Scientist: The target is the ABC transporter domain of PotA, the spermidine/putrescine import ATP-binding protein of Pseudomonas aeruginosa: LEIRNVTRRFGDFTAVDNVSLTINTGEFFTLLGPSGCGKTTLLRMLAGFDQPDSGEIRLNGQDLAGVEPEKRPVHTVFQSYALFPHMSVAQNIAFPLKMAGVAKSEIDARVEQALKDVRLADKGGRMPTQLSGGQRQRVAIARALVNRPRLLLLDEPLSALDAKLREEMQIELINLQKDVGITFVYVTHDQGEALALSHRIAVMNQGRVEQLDAPETIYSFPRSRFVADFI

The starting binder is a nanobody: QVQLQESGGGLVQAGGSLRLSCAASGTTYSLPYSGWYRQAPGKEREFVATIERNGDIKYADSVKGRFTISRDNAKNTVYLQMNSLKPEDTAVYYCAVAFAGDIANIYWGQGTQVTVSS

Computed backbone of the complex, before any changes:
């Protein structure tokens, strides 16, 4: 995934200011920064819900300009990962496959595997109201992964969880990403999450990348006062 | 930025009718899944009606025969025609959609109040 000199403006406000990043295949990559730093705007442009005013975004050498979101090999898990409350766990996970016209017998097999991948193999018949917050999160991730995207975007997926469950889910996310081998772009304002989860972190401020390094380098050798103060 | 705009709520006498609309703006992408949910004070949000790209429609038992869901794909708008309204239908009504290309996520509107007086 290559982001090349991408700028996005809303009137006089520049939400993303000439950002260039290269994200490796199979990497757990994190965009870290305060509210309003541009991380969500960048994530939306990756997903195709917004277009850069200038610059380009390439995935596996393909320019995503003009590629409709439905044709991008990209899925997003948002902070409020709401499940359809009238659908079972299995039905929620099956939904993207059903909308893509996949045959029912193939849907059942892929949903079963997705449930195993998120360690919910025995929960397919349950309704969302019967799940913990962490279990609902795992269902949402399974739904996002069931079509095997090349890129999974996660927008503050742990922010609604209490501290105990958040720590447990961090371990689950690390193991899941390792097991499936899909590139994750994780958006958060929590430095603890970024340091715990990531192969590399891009620290963002005011629409720009302040530092891009491995977690231990960000922690031990901040490049600016902003990064040092933020960490 | 994608926005959902619900309209058509209000105060109505029992036995009356309202038509809710939910228009998706900020995107040109189609809506393979659209639906209406409602939440009465002190209760959990509950399912009302859904319509899928293939034409499949589902209703909650409590509204079947009285409510009709429909859509206009050209306008990315979903409608809920509510007839024979009862005081029990009083709630905030929420639009929920999934967009093509981000079908794993559900987007919710801000809600529109429907109040049915006896």

What is the site like?

Colleague: Target F84, P85, F95, P96 and M99 offer a hydrophobic surface, alongside the H75–V77 strand, F78, R143 and the acidic E68 and E70. Numbering is sequential along each chain, with no antibody scheme. All structures and binding outcomes here are computed, not measured. Each mutant is compared with the reference, the best design so far; initially that is the starting nanobody, which has no reliable pose.

Scientist: Take Y107W in CDR3, where the tyrosine has no contacts we can assign. True or false: it binds less tightly than the reference.

Colleague: False; predicted binding is roughly equal. The pose stays uncertain, leaving nothing to interpret, and Y107 remains.

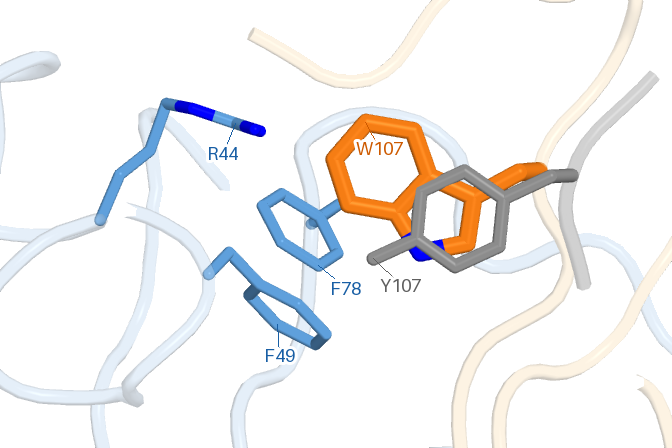
Y107W beside target R44, F49 and F78, with the old side chain gray, the new one orange and target residues blue. Throughout, dashed lines are the polar contacts of just the one model drawn; the description keeps to bonds found in a majority of the models.

Scientist: CDR3's A98 has no defined partners either. Is binding gained or reduced with A98V?

Colleague: Gained, by prediction, so this becomes the reference. A pose emerges with V98 against target F84 and F95. Valine's extra methyl groups probably fill space beside those rings.

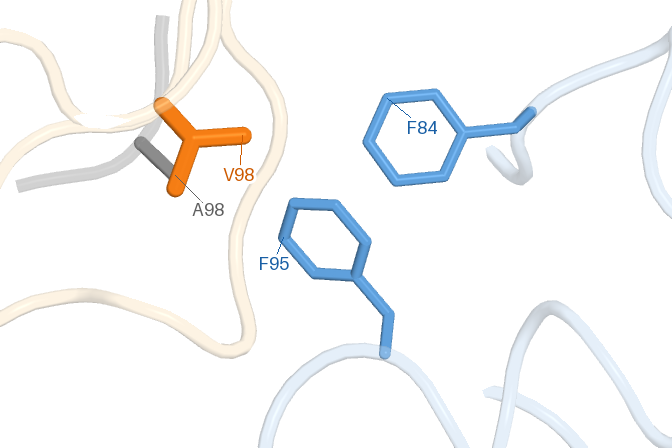
A98V with target F84 and F95.

Scientist: In CDR1, P32 grazes target M99, while CDR3's I103 rests on target F95, P96 and M99. Does P32F+I103R favor or disfavor binding?

Colleague: It strongly disfavors predicted binding and is dropped. No reliable pose remains. A charge on that hydrophobic surface could be costly, but so could phenylalanine's bulk.

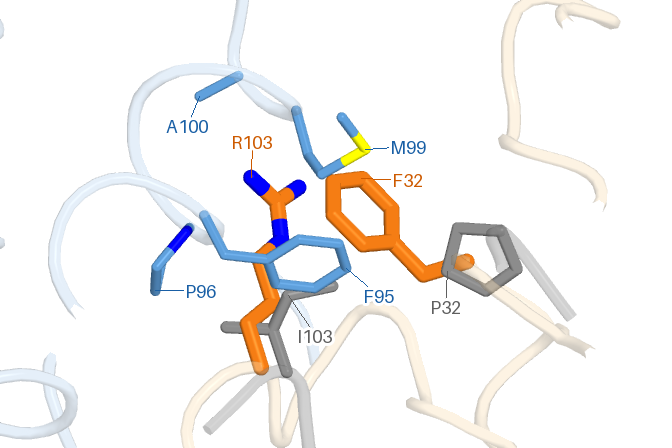
P32F+I103R with target F95, P96, M99 and A100.

Scientist: CDR3's I106 lies against target A82, L83 and F84. Classify binding with I106Y as increased, decreased or unchanged.

Colleague: Decreased, in the prediction, so I106 stays. The binder's placement becomes uncertain; perhaps a long, hydroxyl-tipped ring fits this loop poorly.

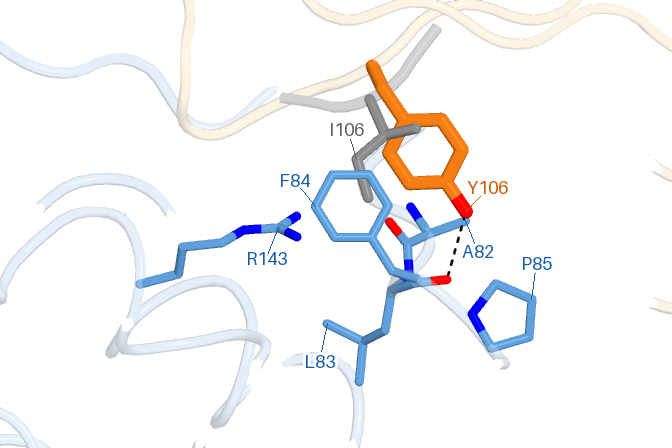
I106Y with target A82, L83, F84, P85 and R143.

Scientist: A104 in CDR3 contacts target A144, and its backbone hydrogen-bonds to target R143. Does A104I tend to improve or spoil binding?

Colleague: It is predicted to improve it, and is kept. I104 preserves both interactions and reaches target H75, T76 and P96, apparently filling a hollow that alanine leaves empty. Binder Y29 loses contact with target F49.

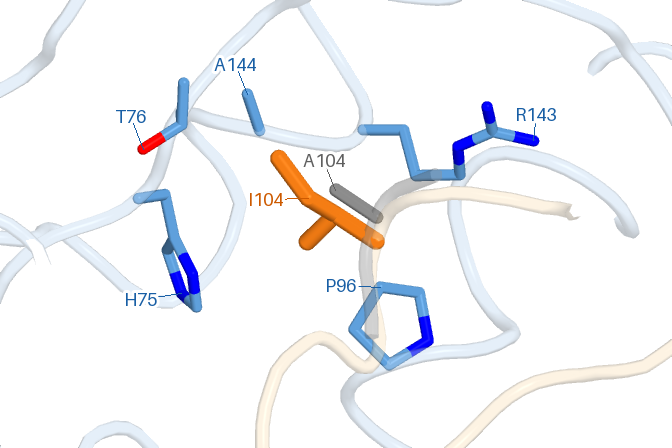
A104I with target H75, T76, P96, R143 and A144.

Scientist: CDR1's Y33 sits against target F84, M87 and F95. True or false: Y33V binds less tightly.

Colleague: True, far less tightly by prediction, so Y33 stays. The mutant has no dependable pose. Valine is probably too short to cover the patch as the ring does.

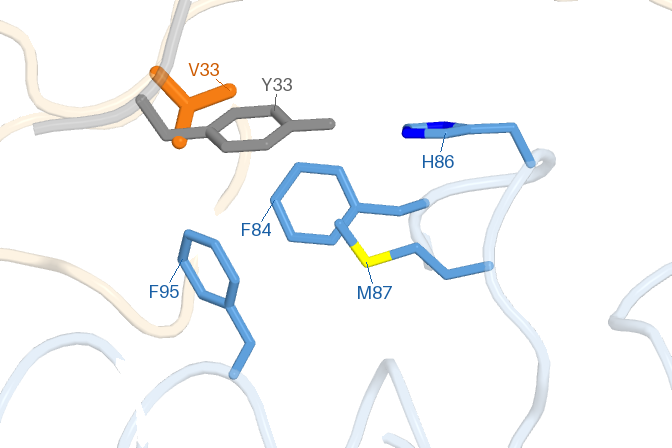
Y33V with target F84, H86, M87 and F95.

Scientist: In CDR3, G101 skims target F49, P69 and E70, and Y107 only brushes target F78. Is binding gained or reduced with G101R+Y107W?

Colleague: A gain is predicted, and both enter the reference. R101 meets target P69 and W107 settles on target F78, while binder Y29 leaves P69. Either new contact could be responsible.

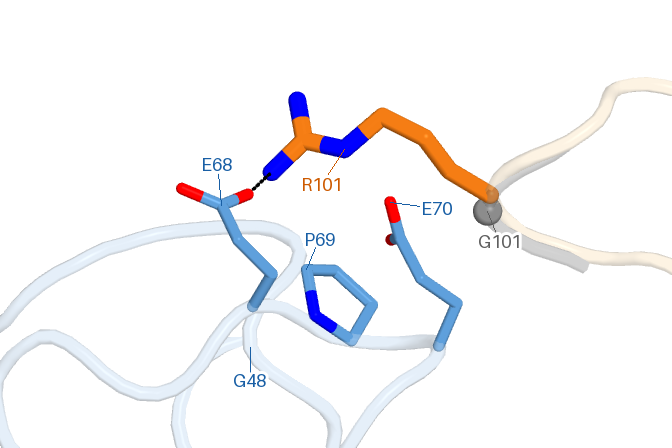
G101R with target G48, E68, P69 and E70.

Scientist: CDR2's K58 is near another positive charge, target K98. Binder I104 contacts target H75, P96 and A144, with its backbone bonded to R143. Comment on whether K58Y+I104T favors binding.

Colleague: It disfavors modelled binding, and neither is kept. Y58 removes the charge pairing but hardly reaches target H86. T104 keeps the backbone bond and loses P96. Binder P32 gains target M99, while binder Y33 loses target M87. A smaller, polar residue at 104 may cost more than charge relief returns, though the effects aren't separated.

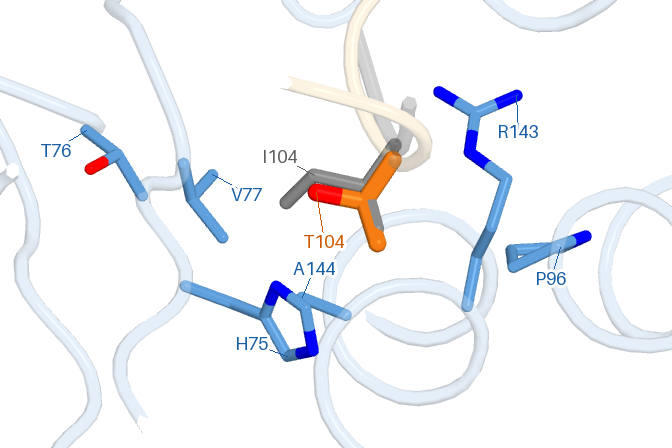
I104T with target H75, P96, R143 and A144.

Scientist: CDR1's Y29 now has no steady partner, while Y33 covers target F84, M87 and F95. How would you classify binding with Y29F+Y33R?

Colleague: Greatly decreased, by prediction, so the reference stands. No pose can be trusted. Given Y33V, I suspect the loss of that ring, although Y29F may contribute.

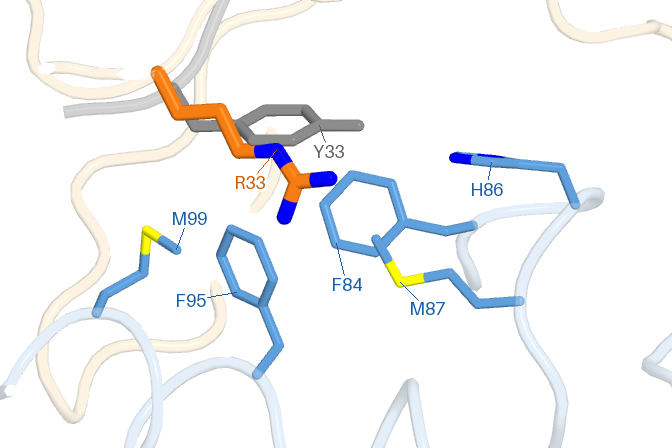
Y33R laid onto the reference pose, with target F84, H86, M87, F95 and M99.

Scientist: Binder W107 rests on target F78. Does reverting it with W107Y improve or spoil binding?

Colleague: Seemingly neither, in the prediction, and W107 stays. Tyrosine only brushes F78, so that packing appears dispensable. This points to G101R as the source of the earlier paired gain.

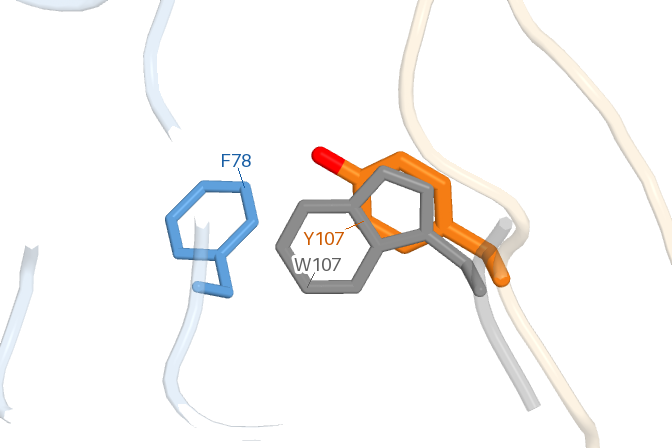
W107Y with target F78.

Scientist: Binder R101 leans on target P69. True or false: R101Y binds less tightly.

Colleague: True, as modelled, so R101 is retained. Tyrosine contacts both target F49 and P69, so packing doesn't explain the loss. Arginine's charge may suit the nearby target E68 and E70.

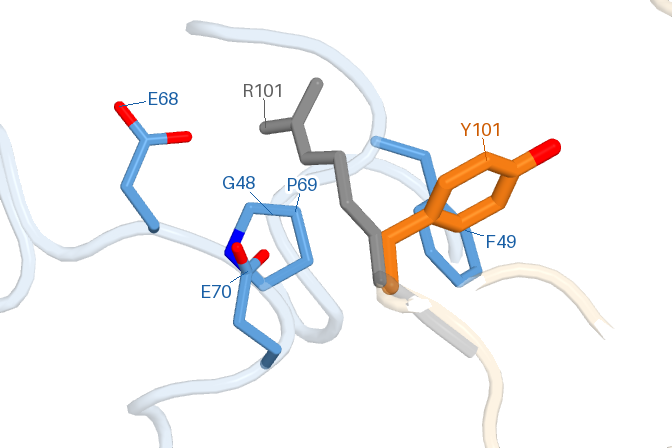
R101Y with target F49, E68, P69 and E70.

Scientist: Binder P32 still grazes target M99, and binder I103 contacts target P96 and M99. Is binding gained or reduced with P32A+I103L?

Colleague: Gained, the prediction says, and both are carried forward. A32 still only grazes M99, while L103 adds target A100. Binder Y29, R45 and I106 pick up target F49, P85 and R143, respectively. Binder Y33 and R101 lose target M87 and P69, and binder E52 loses its salt bridge to target K98. Leucine may fit better, or removing proline may let CDR1 resettle.

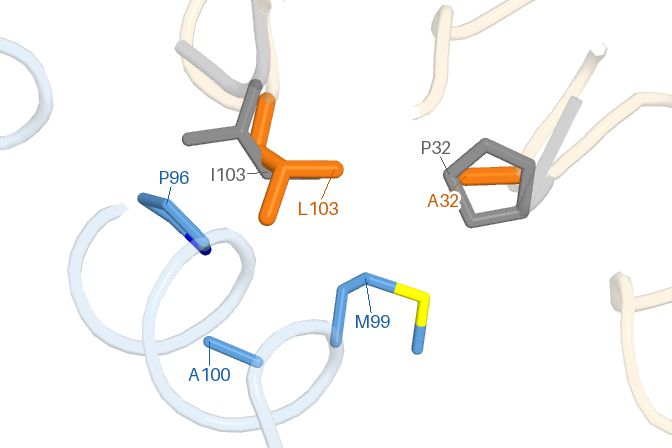
P32A+I103L with target P96, M99 and A100.

Scientist: Binder Y29 now touches target F49, and binder I106 meets target A82, L83, F84 and R143. Does Y29F+I106W favor or disfavor binding?

Colleague: It heavily disfavors computed binding and is discarded. F29 keeps F49, but W106 loses A82 and R143. Binder R45 and W108 leave target P85, although the E52 salt bridge returns. As with I106Y, a large ring may be crowding the target loop.

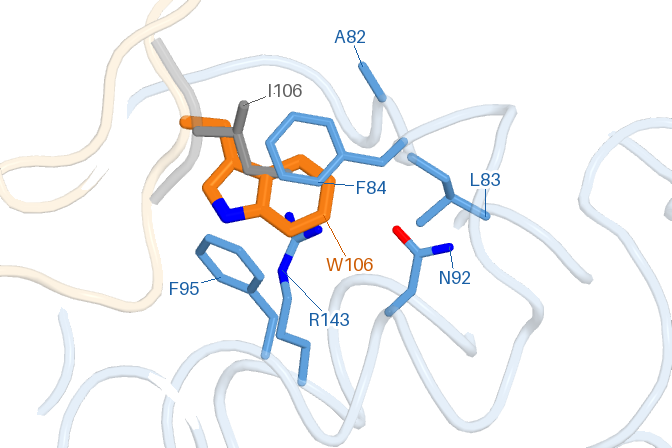
I106W with target A82, L83, F84, F95 and R143.

Scientist: And Y29W alone, at that contact with target F49: does it improve or spoil binding?

Colleague: It is predicted to do neither, so Y29 stays. W29 still meets F49, while binder R45 loses target P85. Position 29 seems tolerant of another aromatic, adding to the suspicion about I106W.

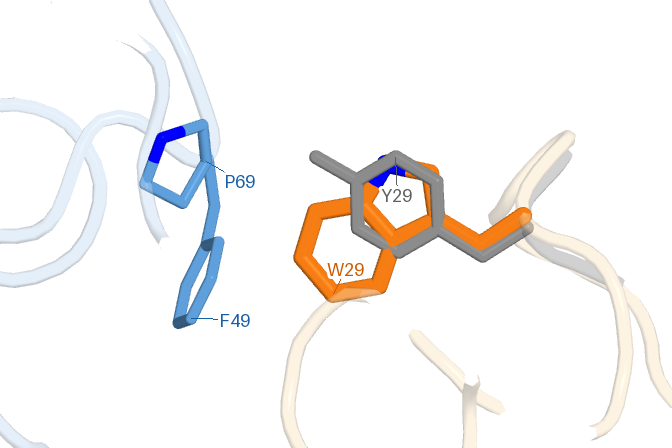
Y29W with target F49 and P69.

Scientist: CDR3's N105 hydrogen-bonds to the backbone of target T76 and F78, and lies against F78. Classify binding with N105W.

Colleague: Sharply decreased, in the prediction; N105 remains. Tryptophan touches F78 but makes neither bond. Binder R101 trades its salt bridge with target E70 for a backbone-to-backbone hydrogen bond, and binder R45 leaves target P85. Bulk apparently cannot replace a small amide that satisfies the target's backbone groups.

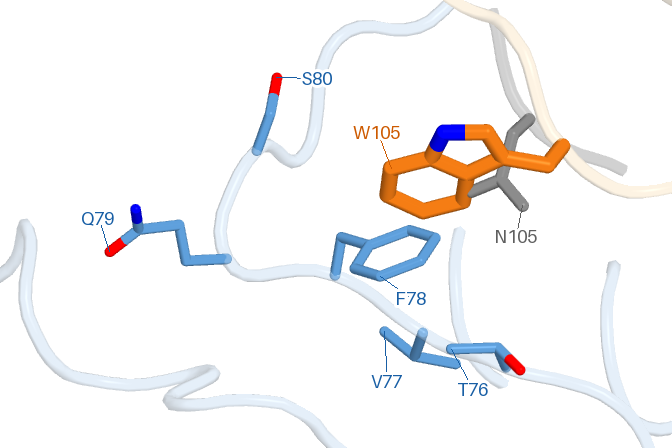
N105W with target T76, V77, F78 and Q79.

Scientist: Binder Y33 covers target F84, F95 and M99. Binder I104 still contacts target H75, P96 and A144 and bonds to R143. True or false: Y33M+I104Q binds less tightly.

Colleague: True, by prediction, and neither is adopted. The pose shifts, with M33 against target F84, H86, M87 and F95. Q104 hydrogen-bonds to R143 but gives up H75 and P96. The binder gains other contacts at target H86 and M99 and loses some at F49, P85 and T129. Losing the ring or putting a polar group in the hollow could each explain it.

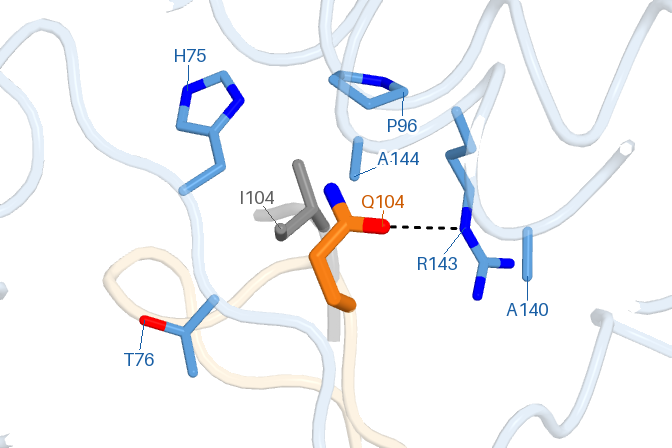
I104Q with target H75, P96, R143 and A144.

Scientist: Which design is best overall?

Colleague: P32A+A98V+G101R+I103L+A104I+Y107W is predicted to bind far better than the start, with moderate confidence in its interface. Its sequence is: QVQLQESGGGLVQAGGSLRLSCAASGTTYSLAYSGWYRQAPGKEREFVATIERNGDIKYADSVKGRFTISRDNAKNTVYLQMNSLKPEDTAVYYCAVVFARDLINIWWGQGTQVTVSS

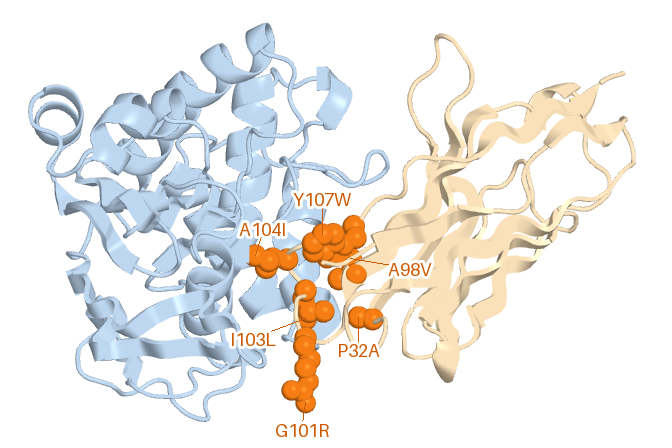
The whole final complex, with the target pale blue, the binder pale orange and side chains that differ from the start as orange spheres.

Scientist: So what does this target want from a binder?

Colleague: The predictions favor a CDR3 with medium-sized aliphatic side chains: V98 on target F95, L103 on target P96, M99 and A100, I104 among target H75, P96 and A144, and I106 along target A82–F84. They also favor the aromatic Y33 over target F84 and F95. Binder N105 supplies hydrogen bonds to the target backbone, and binder R101 ends up forming salt bridges with target E68 and E70. Framework Y37, R45, F47 and W108 cover target P85 and H86, though no mutant tests them.

Binder positions 29 and 107 accept either tyrosine or tryptophan. The predictions argue against large rings at 105 and 106, losing the ring at 33, and removing the charge at 101. Polar or charged residues at 103 and 104 also look unfavorable, although that evidence comes only from paired mutations.